The starting design was a nanobody set against a helical face of the probable transcription termination protein NusA, from Archaea.

Target sequence: MKIKYDISLMKFMSLFENLTHASLKDCFIDEKTNTLVFVVQPGQIGKALGKKAANVKKLENKLQRKIRIIEYHPDKLEFIRNMIMPLRAEDISADEEGIVTITGSDTKTKGLIIGRNAQNLRNLEANVRRYFDVKEIKVV

Starting nanobody: QLQLVESGGGLVQAGGSMRLSCAASGSISVDGMGWHRQAPGKQRELVAAIAGDQTLYDDSVKGRFTISRDNTKNTVYLQMNSLKVEDTAVYYCARFRPPPDFKIYWGQGTQVTVSS

Predicted starting complex, target first:
Amino acid sequence: MKIKYDISLMKFMSLFENLTHASLKDCFIDEKTNTLVFVVQPGQIGKALGKKAANVKKLENKLQRKIRIIEYHPDKLEFIRNMIMPLRAEDISADEEGIVTITGSDTKTKGLIIGRNAQNLRNLEANVRRYFDVKEIKVV
Amino acid sequence: QLQLVESGGGLVQAGGSMRLSCAASGSISVDGMGWHRQAPGKQRELVAAIAGDQTLYDDSVKGRFTISRDNTKNTVYLQMNSLKVEDTAVYYCARFRPPPDFKIYWGQGTQVTVSS
């Protein structure tokens, strides 16, 4: 696969690392939320957020757009847990066919994970597929 | 172990020109490359970047600075014209490993001092 650079993303990633000193894994634009998503290496989330999450505000001011910082995890299920934060699942499991099941703690939390017309859930699936094979994500 | 060595810095009068070079110990043909600078008491900032046929410049240097590369010499250049005192900084060459495992590799830096 030929490596393709998006030079505008290189600018965002450079600014992020220069400001936070945290090591990035990836950066992408979530088109459905119009949010610039920074995926940091494992162990880097505290450094990335800074004291009282001060770095989030600084980055949003400099970039003039909404951002989100997510910690990568090499385990697919733990990454999904990170992706849905601050929402919390009771359980996350996967079967042999690649179907992931998120067990919500209550009806309100399940509704927030799924979103209207399952838009949040489909977006979660798309974002997770950047790194992992996932056939479907269900919420029960 | 890819090494990046900057050269060409020094003292220059305002309005003058200077060319920085960054020699890499290995091939840079598929990499994103860039120049950053750090003025005293300030954060390091991206000045210019090149990847494939794309270039990008910080607004403060557009029209004055030009990034280029020579893949046969594994060298990246920054041509700096119409220099201002505000351009005084340590300039760092950088190599960008692309996502999903992004990483920036840094040179040691070269001082550029612009006097009035």

Numbering runs sequentially along each chain, not by an antibody scheme. The nanobody's CDR2 and nearby framework lay against target Y5, I7, K11, S14 and N18. Its CDR3 loop covered target M10, M13 and E17, and paired backbone to backbone with the strand residue K25. Every structure here was predicted, and every binding outcome was inferred from those predictions, not measured.

The first design made the swap A49W in CDR2, where alanine rested on target I7. It was far less likely to bind, by the model. No reliable pose emerged, perhaps because tryptophan was too bulky to fit against the helix.

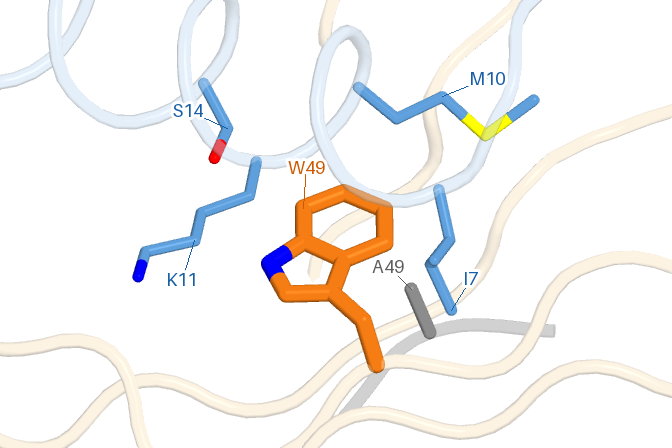
A49W near target I7, M10, K11 and S14, with the old side chain gray, the new one orange and target residues blue. Here and below, any dashes link polar atoms that lie close in one sampled model; only those that persist from model to model count as bonds in the text.

Next came G32A and Q54E. Binder G32 had grazed target Y5, and Q54 had leaned on target I7. Predicted binding was essentially unchanged. A32 met target Y5 and M10, while E54 sat near the like charge of target D6, so better packing may have offset repulsion.

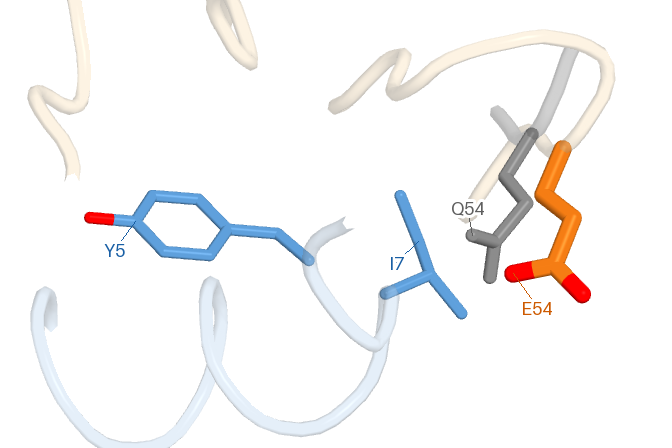
Q54E beside target Y5 and I7.

Another design combined A51H, Q54V and F96A. The first two positions had touched target Y5 and I7 respectively, while F96 covered target M10 and hydrogen-bonded through its backbone to Y5. The modelled chance of binding fell sharply, and the nanobody could not be placed with confidence. Crowding in CDR2 or loss of the aromatic ring were plausible causes, but neither was isolated.

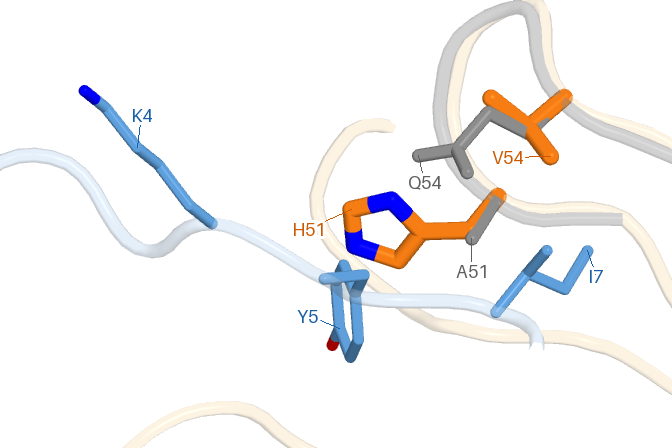
A51H and Q54V, laid onto the earlier pose, near target K4, Y5 and I7.

In CDR3, P99G was paired with D101P. P99 had rested on target M13 and D26, and D101 had held target K25 by a backbone hydrogen bond and a salt bridge. The design was about as likely to bind, by the model. P101 lay against K25 without either bond, while binder H36 gained a hydrogen bond to target S14, possibly in compensation.

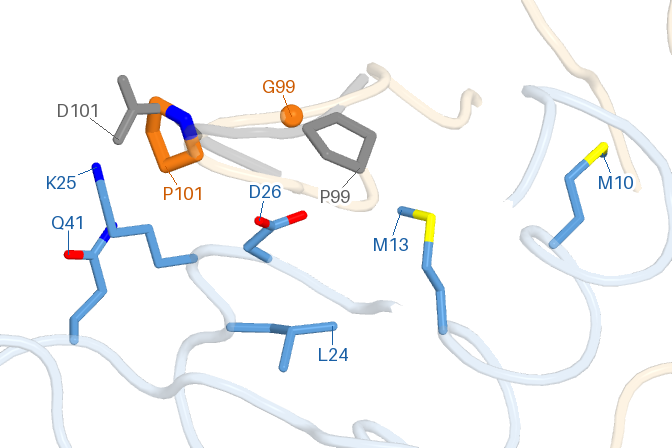
P99G and D101P near target M13, K25 and D26.

D101P was then made alone, again replacing the aspartate bonded to target K25. This design was predicted to bind more weakly than the start. P101 only brushed target K25 and Q41. Proline has neither a charge nor a backbone NH, and the flexible G99 may have helped the previous design absorb that loss.

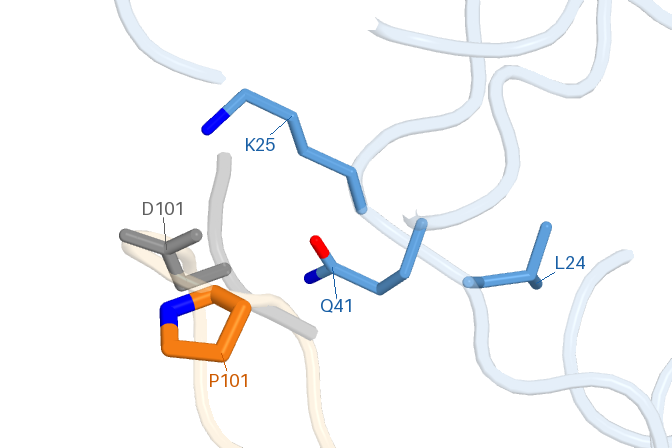
D101P beside target L24, K25 and Q41.

The swap L56Y changed a CDR2 leucine lying across target I7 and K11. Binding was predicted to be tighter, and this became the working design. Tyrosine kept both partners, its ring probably offering a broader surface to I7 and the hydrocarbon stem of K11. Elsewhere, binder H36 bonded to target S14 and binder F96 reached target M13, while A49 and P99 lost packing.

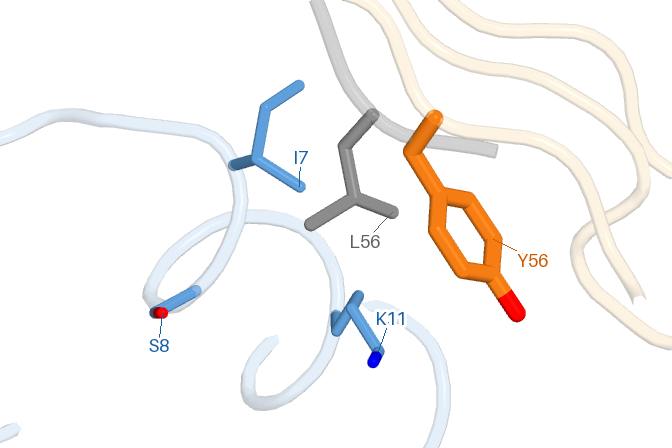
L56Y beside target I7, S8 and K11.

On that background, Q54S shortened a side chain that touched target I7. The prediction hardly moved, and the swap was not kept. Serine made only glancing contact with I7, suggesting that the glutamine's packing there was dispensable.

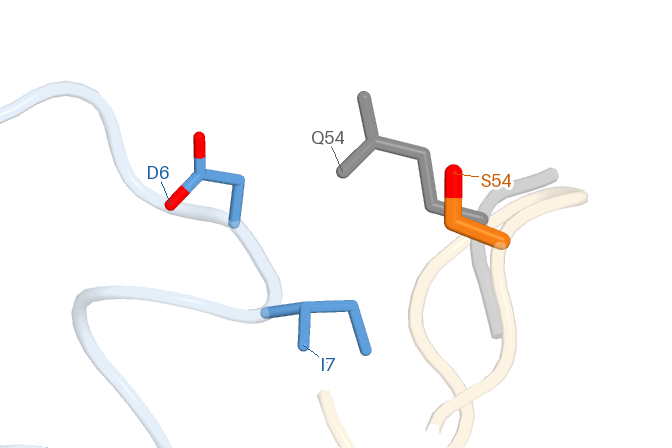
Q54S near target D6 and I7.

P99D replaced a proline that by now only skimmed target Y5. Expected binding stayed level, so proline remained. The aspartate found no lasting partner, which suggested that its charge had little to offer here.

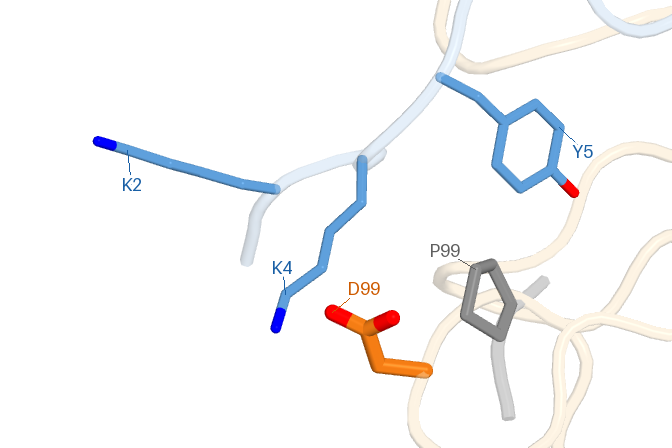
P99D with target K2, K4 and Y5.

R97Q replaced a CDR3 arginine in faint contact with target Y5 and M13. By the model, this design was less likely to bind. Q97 made a backbone hydrogen bond to Y5, but binder W106 lost its hydrogen bond and packing with target E17. Arginine may have helped indirectly, by shaping the loop.

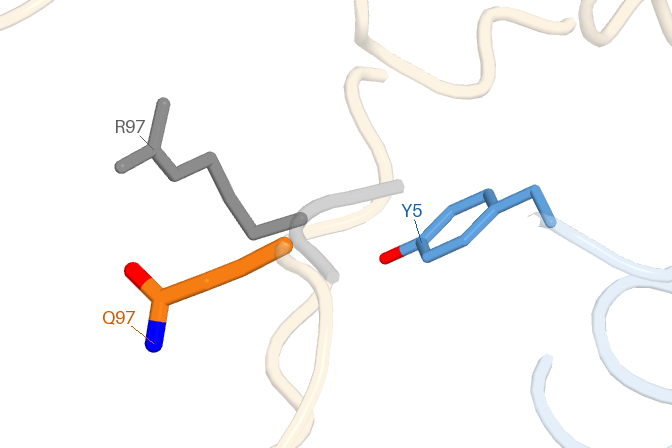
R97Q beside target Y5.

G32A returned alongside P98L and F102A. G32 had a backbone hydrogen bond to target Y5, which P98 grazed, and F102 spread over target L9, M13 and L24 through C27. The combination was predicted to bind more tightly and became the working design. A32 now met target M10, L98 lay on target D6, and A102 touched M13 while pairing with the backbone of K25. The smaller residue may have let the loop approach the strand, though no single swap could be credited.

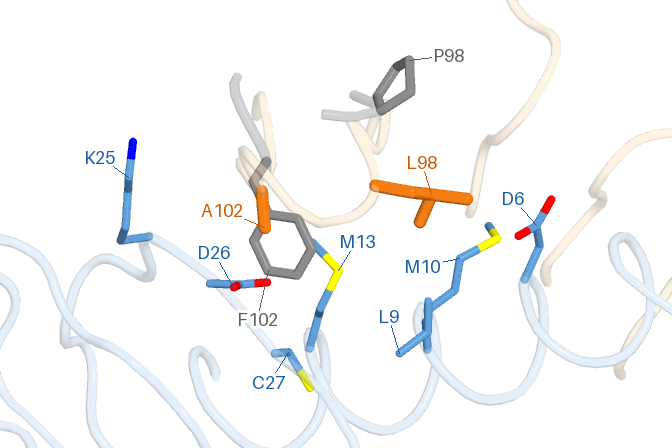
F102A and P98L among target D6, L9, M13 and K25.

The next design carried I50Y and Y56F. I50 had been at the fringe of target I7 and M10, and Y56 had covered target I7 and K11. Modelled binding was much the same, and neither swap was retained. Contacts were also unchanged, suggesting that the ring at position 56 mattered more than its hydroxyl.

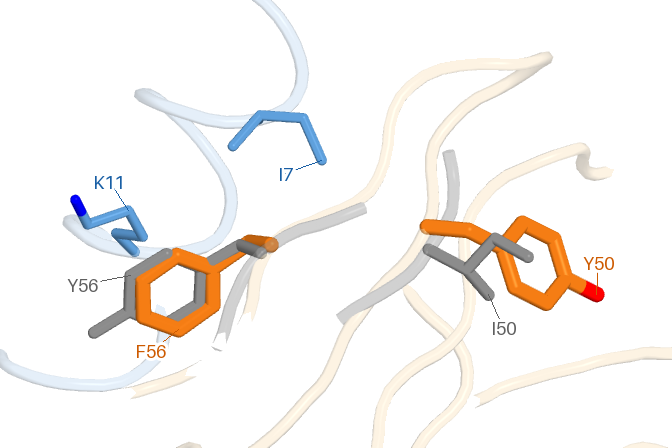
Y56F and I50Y near target I7 and K11.

F96I, A102L and I104L were made together. All three old residues had touched target M13, with F96 also on M10, A102 bonded to the K25 backbone, and I104 on E17. Predicted binding was much weaker. I96 and L104 still met the helix, but L102 rested on target D26 without the backbone bond, and binder Q43 and R44 lost contacts with target N18. The new shapes may have shifted the whole nanobody.

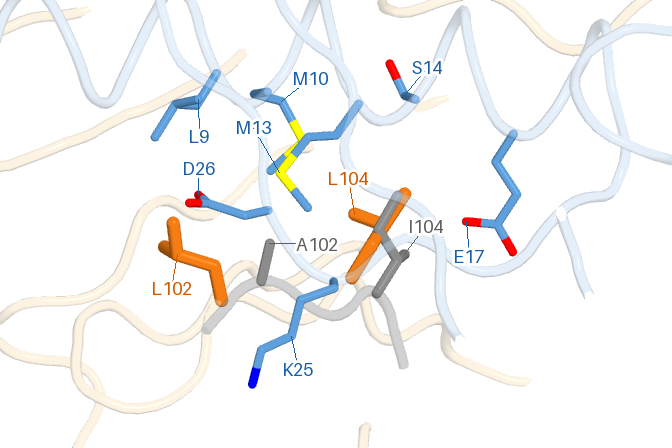
A102L and I104L near target M13, S14, E17, K25 and D26.

A49Y, P100L and K103S changed residues with only light contacts: A49 with target I7 and M10, P100 with target K25, D26, R130 and Y131, and K103 with target M13. The model made binding far less likely and gave no dependable pose. The echo of A49W pointed to bulk at position 49, although the other swaps could have contributed.

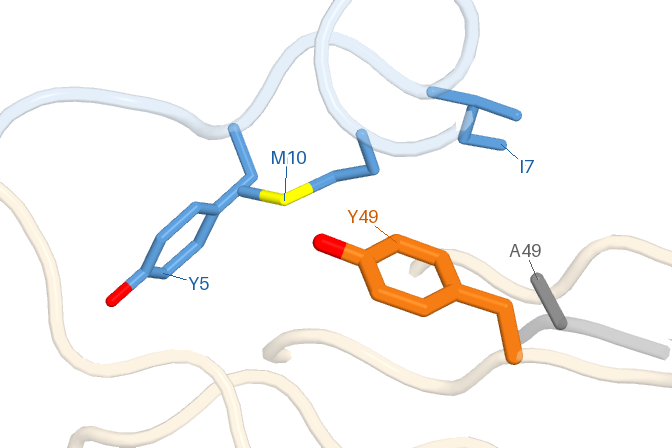
A49Y near target Y5, I7 and M10.

D31S was paired with P99G. D31, in CDR1, had no stable target partner, while P99 now lay on target L9 and C27. This design was more likely to bind, by the model, and became the working design. S31 stayed uninvolved and G99 only brushed target D26, but binder L98 gained target M13 and binder P100 gained target Y131. Glycine may have let its neighbours settle, though it was never tried alone, and its earlier pairing with D101P had brought no net gain.

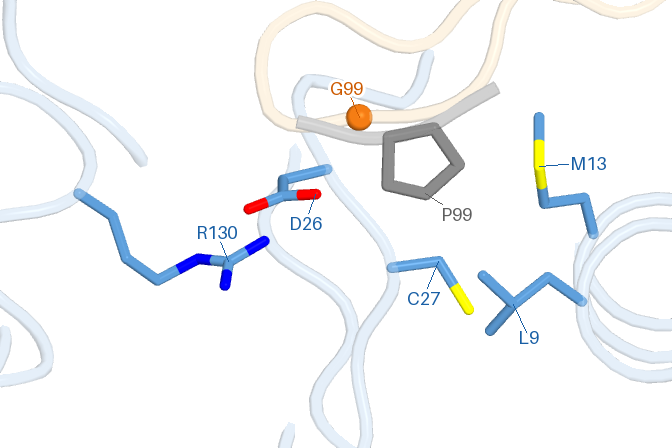
P99G near target L9, M13, D26 and C27.

F96L, R97N and P100E followed. F96 had covered target M10 and M13, R97 had grazed M13, and P100 had rested on target Y131. The design was predicted to bind more weakly. L96 kept both methionines and added target D6, N97 had no steady partner, and E100 traded Y131 for a backbone hydrogen bond to target K25. Binder H36 also lost contacts with target S14 and N18. Losing arginine may have hurt, as in R97Q, but the effects were not separated.

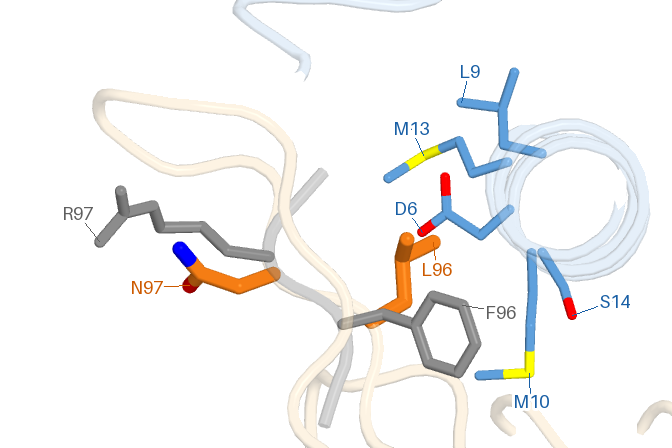
F96L and R97N near target D6, M10, M13 and S14.

The best design overall carried D31S, G32A, L56Y, P98L, P99G and F102A. It was predicted to bind far more tightly than the start, with a confidently modelled interface.

Final nanobody: QLQLVESGGGLVQAGGSMRLSCAASGSISVSAMGWHRQAPGKQRELVAAIAGDQTYYDDSVKGRFTISRDNTKNTVYLQMNSLKVEDTAVYYCARFRLGPDAKIYWGQGTQVTVSS

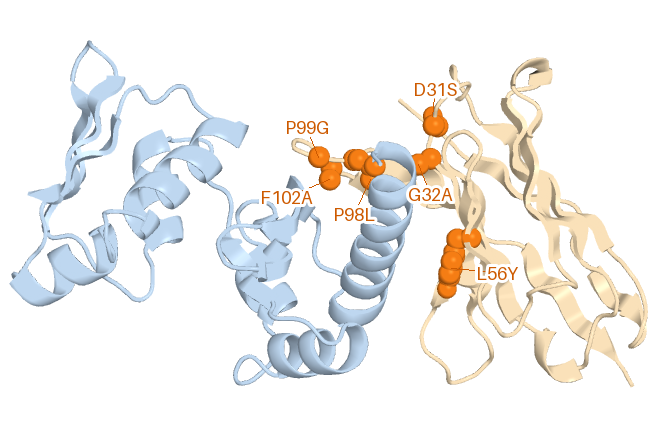
The final complex, with the target pale blue, the binder pale orange and side chains that differ from the start as orange spheres.

The predictions favored a binder that covered the target helix with nonpolar side chains. An aromatic ring at binder position 56 suited target I7 and K11, while binder A32, F96, L98 and I104 shared the patch formed by target M10 and M13. Polar framework contacts completed this face, with binder H36 and R44 bonding to target N18, H36 to target S14, and W106 to target E17.

At the target strand, the favored loop had a small residue at 102 paired with the backbone of target K25, an aspartate at 101 for that lysine's charge, and glycine at 99, although the gains at 99 and 102 came only in combined swaps. Binder R97 was worth keeping despite its slight contact, whereas position 54 tolerated serine. The predictions argued against large aromatics at 49, proline at 101 on its own, and reshaping positions 96, 102 and 104 together with branched side chains.